How can a small protein cover the greasy parts of a helical surface without stranding the charges that lie among them? This site sets alanines, valines and leucines beside acidic side chains and arginine. Burying hydrocarbon is generally favorable, but a charge stripped of water is costly unless it finds a polar partner.

The target is an ATP-binding protein from Actinomycetes, possibly a single domain of it: MTPQAAQAAVDSACRRLRLPTVRAVIDEAVKVAEREQLTSHGFLAELLLAECDDRDRRSTLRRVAAAGFPRQKWLGDFDF

The starting design is a 92-residue minibinder: MSAQQALLRLIAEQLRRRVERAGKSPFFAMMFRRLLKEVLRVTDDPEQAERARRILRLAERAEATRDPEEKERLLREMKREVEELVELVARA

This is the structural model for those sequences.
Amino acid sequence: MTPQAAQAAVDSACRRLRLPTVRAVIDEAVKVAEREQLTSHGFLAELLLAECDDRDRRSTLRRVAAAGFPRQKWLGDFDF
Amino acid sequence: MSAQQALLRLIAEQLRRRVERAGKSPFFAMMFRRLLKEVLRVTDDPEQAERARRILRLAERAEATRDPEEKERLLREMKREVEELVELVARA
Repeated sequence: MTPQAAQAAVDSACRRLRLPTVRAVIDEAVKVAEREQLTSHGFLAELLLAECDDRDRRSTLRRVAAAGFPRQKWLGDFDF
Repeated sequence: MSAQQALLRLIAEQLRRRVERAGKSPFFAMMFRRLLKEVLRVTDDPEQAERARRILRLAERAEATRDPEEKERLLREMKREVEELVELVARA
């Protein structure tokens, strides 16, 4: 698989699997992994843990919105 | 309390809990910077925005430096500045 085909496959899979954090950061994350010489498991673990961490933040935002606060001003990037 | 205030307090608390990890993991450093950008997107308070920009500059310098003593100093300053941001948001 070429690097370009891999990039496209990751982007498509992240949309289908609902991994918006991975999708947004993957290009920078690859550069970090190369610079820091991460193992394949280390790279994957850090990436998935970052998604988990950000999901917790998004879950809290969803609970705040469900409590009936005005959503339009602060939900521009977090629409449910 | 407004939804904006609730969100800012949540983000500031997450920054406080995570600043130590951001100094030890490049991926969490990246996530930490993204949280700071969320403060900048959400806040309409100039003092909060300036504090967030200052922390972001410190984080970028801490990620870039190859000097361990400079990195440790920048991380200590980041922790202090994050506590100030938590206090600013709590007072709002």

Every structure and binding outcome here is computed, not measured. Each variant is made from, and compared with, the best design so far, called the template. Mutations always refer to the binder.

Should M1A+R18N be avoided? On this template, yes: predicted binding drops. The mutations shorten the binder's first residue and remove a positive charge from helix 1. Neither the starting design nor the variant settles into a reliable pose, so contacts cannot explain the decline.

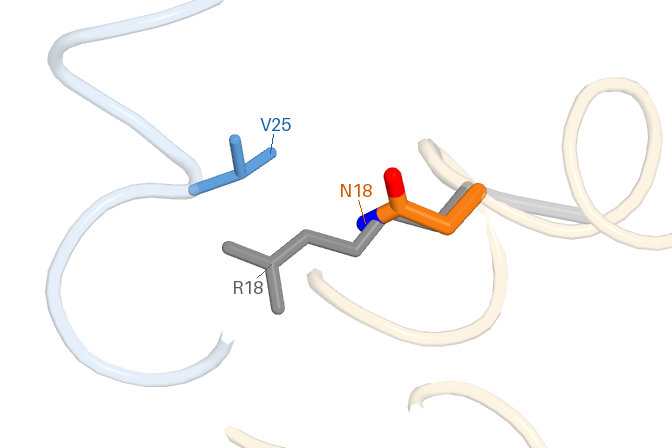
R18N near target V25, with the old binder laid onto the new pose; in the close-ups the old side chain is gray, the new one orange and target residues blue. Only one of the repeated predictions is pictured each time, with dashes for its possible hydrogen bonds; the text follows the consensus of the predictions, so the two can differ.

Would F27E hurt how this binder sticks to the target? Yes, it is predicted to hurt. An aromatic ring in helix 2 becomes a carboxylate, which may be unwelcome on a target so rich in acids. That is only a guess, since the pose is uncertain both before and after.

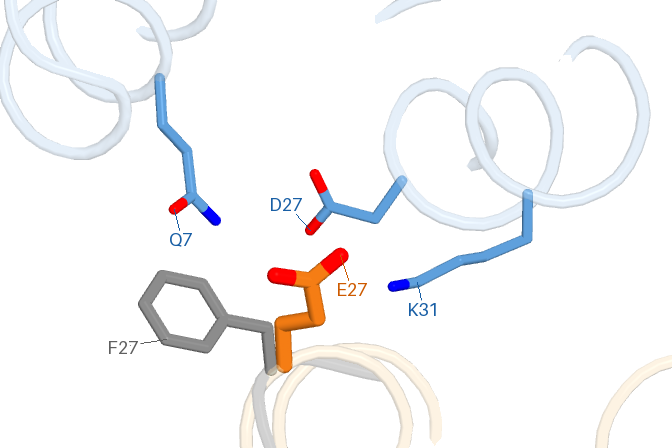
F27E with target Q7, D27 and K31, the old binder laid onto the new pose.

Is binding enhanced by Q14D+M30K? No, the prediction is that it is diminished. The variant adds a negative charge to helix 1 and a positive one to helix 2. There is still no dependable pose to interpret, and the starting design remains the template.

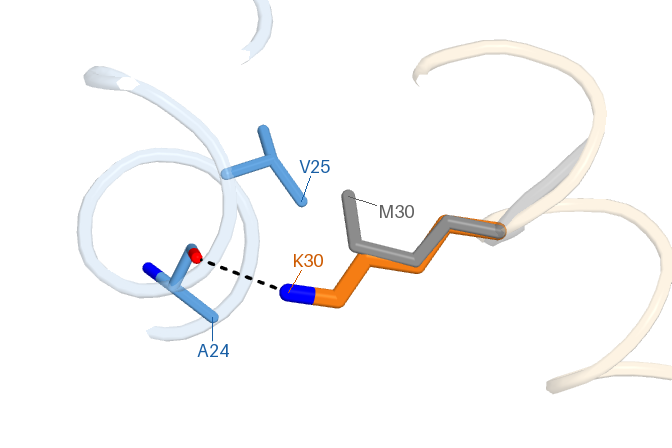
M30K with target A24 and V25, the old binder laid onto the new pose.

Where does L35K stand relative to the template? Ahead of it, in predicted binding. With leucine at this helix 2 position the binder has no settled placement, whereas lysine lies against target D53 and forms a salt bridge with it. A complementary charge plausibly helps fix the binder's orientation. L35K is carried forward.

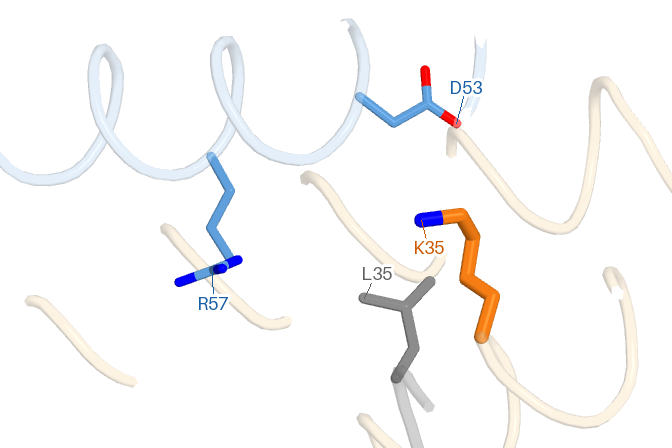
L35K with target D53 and R57.

If L7V+M31W were made, would the binder lose grip? Yes, its modelled grip loosens. In the template, L7 of helix 1 rests on target R57, and M31 of helix 2 on target V25 and E46. The variant no longer docks convincingly. Valine may be too short or tryptophan too bulky, but the pair cannot tell us which.

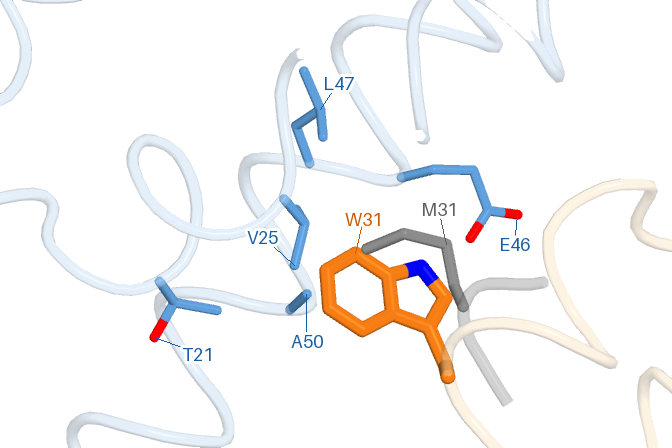
M31W with target T21, V25, E46, L47 and A50.

Does A6V+S25M reduce the binder's affinity? No, it raises the predicted affinity. In helix 1, A6 grazes target T60 and V64, and valine grazes only T60. In the loop, S25 gives up a hydrogen bond to target E36, and methionine lies along target E46 instead.

The pose shifts as well. Binder P26 moves from target E36 to L38, binder M30 meets target V25 and binder Q4 reaches target W74, while binder F27 loses its contacts with target E36 and F43. Better nonpolar packing may outweigh the lost hydrogen bonds, though neither mutation can claim the gain alone. Both enter the template.

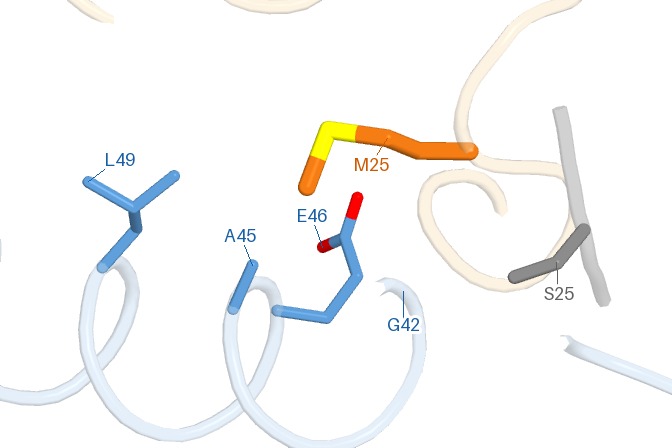
S25M with target G42, A45, E46 and L49, the old binder laid onto the new pose.

Should A3L+R18N be avoided? No, it boosts predicted binding. Near the start of helix 1, A3 touches target V64 and F69, and the larger leucine extends this hydrophobic contact to A65 and F78. R18 surrenders a salt bridge with target E46, leaving an asparagine that only brushes target D53.

The binder repositions again: its Q14 gains hydrogen bonds to target D53 and D54 and its V6 meets target L61, while its K35 leaves D53 and its Q4 leaves W74. R18N also appeared in a variant that fared worse, so its worth may depend on its partner or on the template. Both mutations are kept.

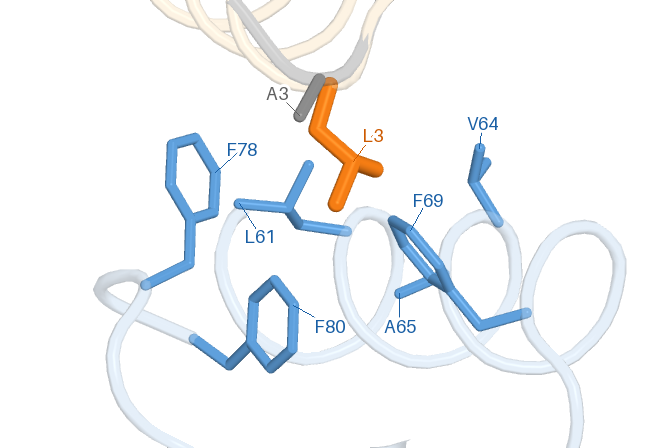
A3L with target L61, V64, A65, F69, F78 and F80, the old binder laid onto the new pose.

Would F27Y+F28Y hurt how the binder sticks? Yes, it is predicted to hurt badly. Binder F27 sits against target A29, E46 and L47, and binder F28 just reaches E46. With a hydroxyl added to each ring, no trustworthy pose remains. The start of helix 2 may lack room or hydrogen-bond partners for one or both hydroxyls.

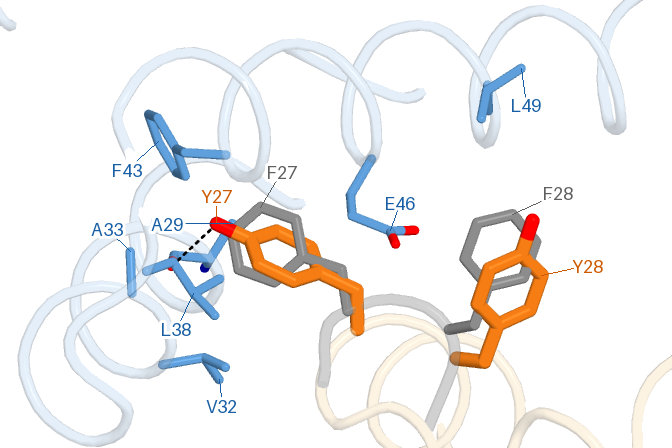
F27Y+F28Y with target A29, V32, A33, L38, F43, E46 and L49.

Is binding enhanced by F27V? Yes, the model has it enhanced. Valine keeps the ring's contacts with target A29 and E46, exchanges L47 for F43, and gains a backbone hydrogen bond to E46. Neighboring binder F28 also makes a backbone hydrogen bond to E46 and settles onto target A50.

Backbone NH groups at the start of a helix lack partners within it and suit a carboxylate well. A compact nonpolar side chain probably lets this helix end approach E46 while still covering the hydrophobic patch, which would also fit the poorer results with glutamate and tyrosine here. F27V joins the template.

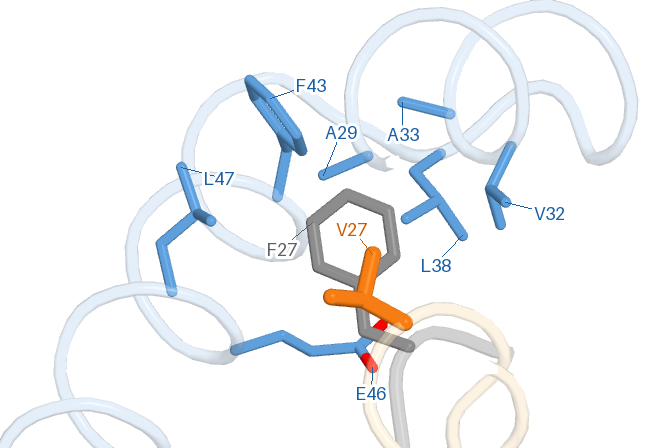
F27V with target A29, V32, A33, L38, F43, E46 and L47.

Where does Q14D+P26M stand relative to the template? Far behind it, by prediction. Binder Q14 hydrogen-bonds to target D53, D54 and R57. Aspartate makes a salt bridge with R57 but brings a negative charge close to both target aspartates. At position 26, methionine retains proline's contacts with target E36 and L38 and adds a backbone hydrogen bond to E46.

Despite some new contacts elsewhere, binder L3, V6 and L7 lose their hold on target A65, V64 and R57, respectively. Repulsion at position 14 is a reasonable suspect, as both variants containing Q14D fare worse, but the loss of proline's rigidity could also matter.

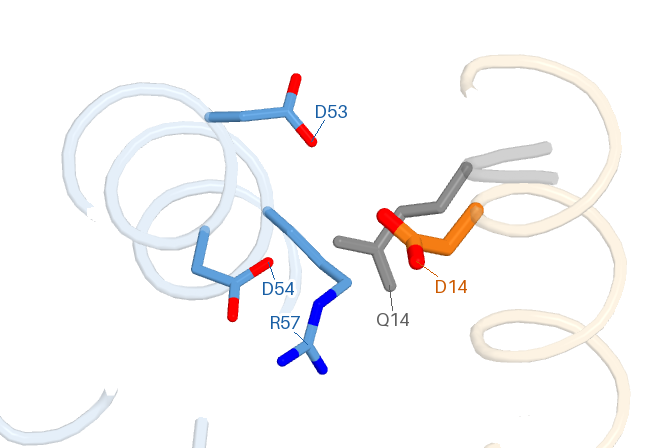
Q14D with target D53, D54 and R57.

If E38R were made, would the binder lose grip? No, its predicted grip stays about the same. E38 in helix 2 forms a salt bridge with target R57. Arginine puts a like charge beside R57, but finds a salt bridge and a hydrogen bond to the backbone at target D79. Binder L7 moves from R57 to target L61, and binder I11 leaves R57. The gains and losses appear to cancel, and the template is unchanged.

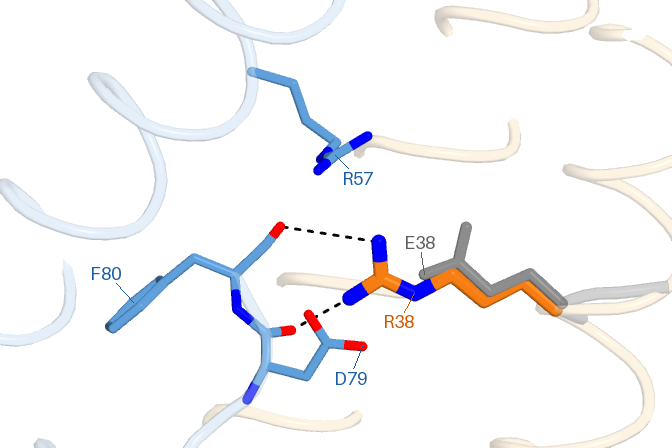
E38R with target R57, D79 and F80.

Does L7R+R33W reduce affinity? Yes, the computed affinity falls. Binder L7 lies against target R57, whereas arginine there only skims target L61. In helix 2, R33 has a glancing contact with target E28, and tryptophan finds no lasting partner. A new salt bridge from binder E63 to target R35 evidently does not compensate. Leucine may suit the hydrocarbon stem of R57 better than another cation does, although R33W could share the blame.

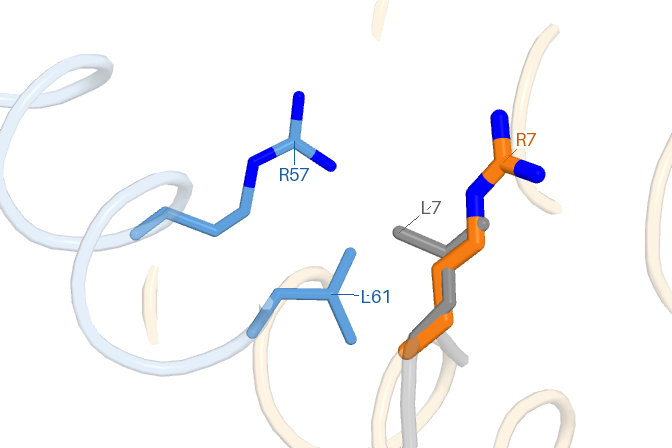
L7R with target R57 and L61.

Should L10V+E38I be avoided? Yes, predicted binding drops. L10 in helix 1 spans target R57, T60 and L61, and the shorter valine misses T60. Isoleucine at 38 forfeits the salt bridge to R57 and makes no steady contact in return. Binder L7 and I11 also come away from R57, and binder L3 from target A65. Thinner packing along helix 1 is a plausible cause, but the mutations are not separated.

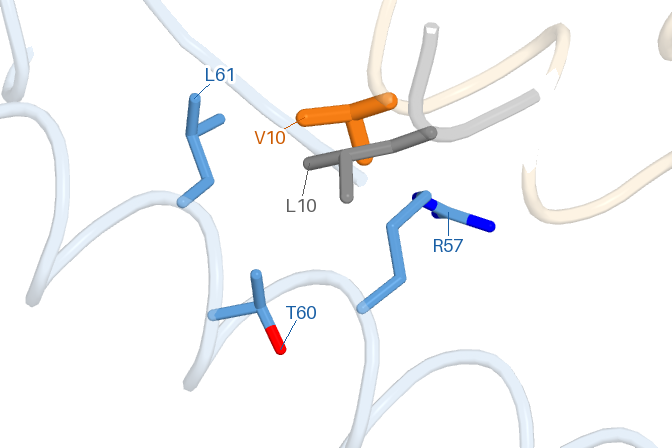
L10V with target R57, T60 and L61.

Would F28M+M31Y hurt how the binder sticks? No, it should help, according to the prediction. Methionine at 28 preserves phenylalanine's packing against target E46, L49 and A50, along with the backbone hydrogen bond to E46. Binder M31 touches target V25 and A50, whereas tyrosine lies across T21, A50, D53 and D54, hydrogen-bonding to D53 and to the backbone of D54.

Tyrosine offers a ring for packing and a polar tip for the acidic edge, a combination that the earlier tryptophan may not have had the shape to deliver. Elsewhere, binder V27 gains target V32 and binder R33 forms a salt bridge with target E28. On the other side, binder K35 comes near the like charge of target R57, and binder I11 and Q14 lose some packing. The contacts point toward M31Y, without isolating it, and both mutations are carried forward.

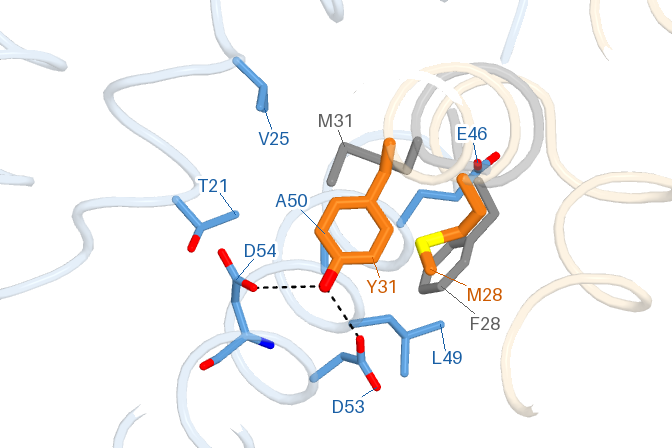
F28M+M31Y with target T21, V25, E46, L49, A50, D53 and D54.

Is binding enhanced by M1F+M30R? No, it is predicted to be greatly diminished. Binder M1 hardly reaches target Q72, but binder M30 nestles against target V25, E28 and A29. The variant has no reliable pose. As with the earlier lysine at 30, a charge may sit poorly on this largely nonpolar patch despite the nearby E28, though neither mutation is tested alone.

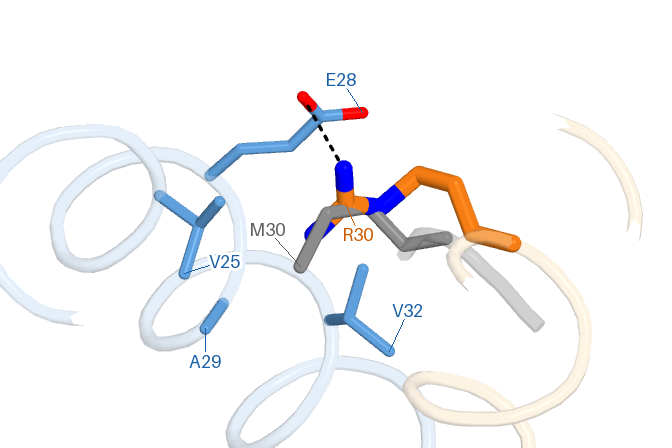
M30R with target V25, E28, A29 and V32.

Where does L3I+E38M stand relative to the template? About level with it in predicted binding. Binder L3 by now only grazes target L61, while isoleucine rests on target A65. Methionine at 38 gives up the salt bridge to target R57, barely reaching that residue, but also removes a negative charge near target D54. These trades may offset each other, and the template stays.

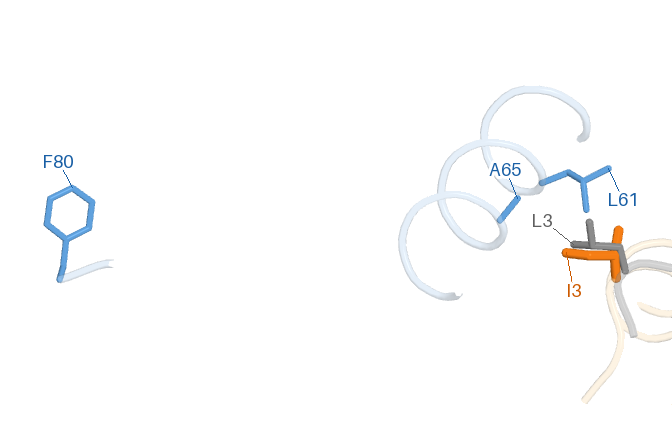
L3I with target L61, A65 and F80.

The best design overall is therefore the one made with F28M+M31Y, which carries A3L+A6V+R18N+S25M+F27V+F28M+M31Y+L35K. It has a confidently modelled interface and is predicted to bind far better than the starting design.

Its sequence is: MSLQQVLLRLIAEQLRRNVERAGKMPVMAMYFRRKLKEVLRVTDDPEQAERARRILRLAERAEATRDPEEKERLLREMKREVEELVELVARA

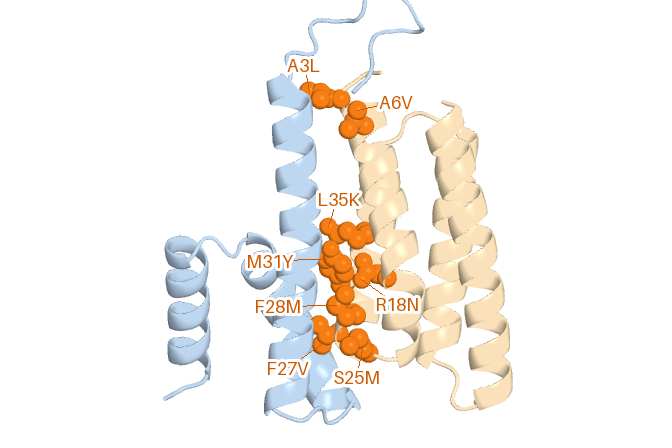
The final complex, with the target pale blue, the binder pale orange and the side chains that differ from the start as orange spheres.

What, then, does this target want from a binder? The predictions favor a nonpolar stretch running from the loop into helix 2: binder M25, P26, V27, M28 and M30 cover target V25, A29, V32, L38, L49 and A50. Position 27 does best small and hydrophobic, with the backbone of 27 and 28 hydrogen-bonding to target E46. Along helix 1, the predictions favor aliphatic side chains, with binder V6 on target V64, L7 on target R57, and L10 across target R57, T60 and L61.

Around target D53 and D54, the favored partners are neutral hydrogen-bond donors, binder Q14, N18 and Y31, supported by the positive charges of binder R17 and K35. Binder R33 and R34 pair with target E28. Position 38 appears more forgiving, despite its salt bridge with target R57.

The predictions argue against glutamate at 27 and, less firmly because these mutations come in pairs, against aspartate at 14, a positive charge at 7 or 30, valine at 7 or 10, tryptophan at 31, and tyrosines at 27 and 28 together.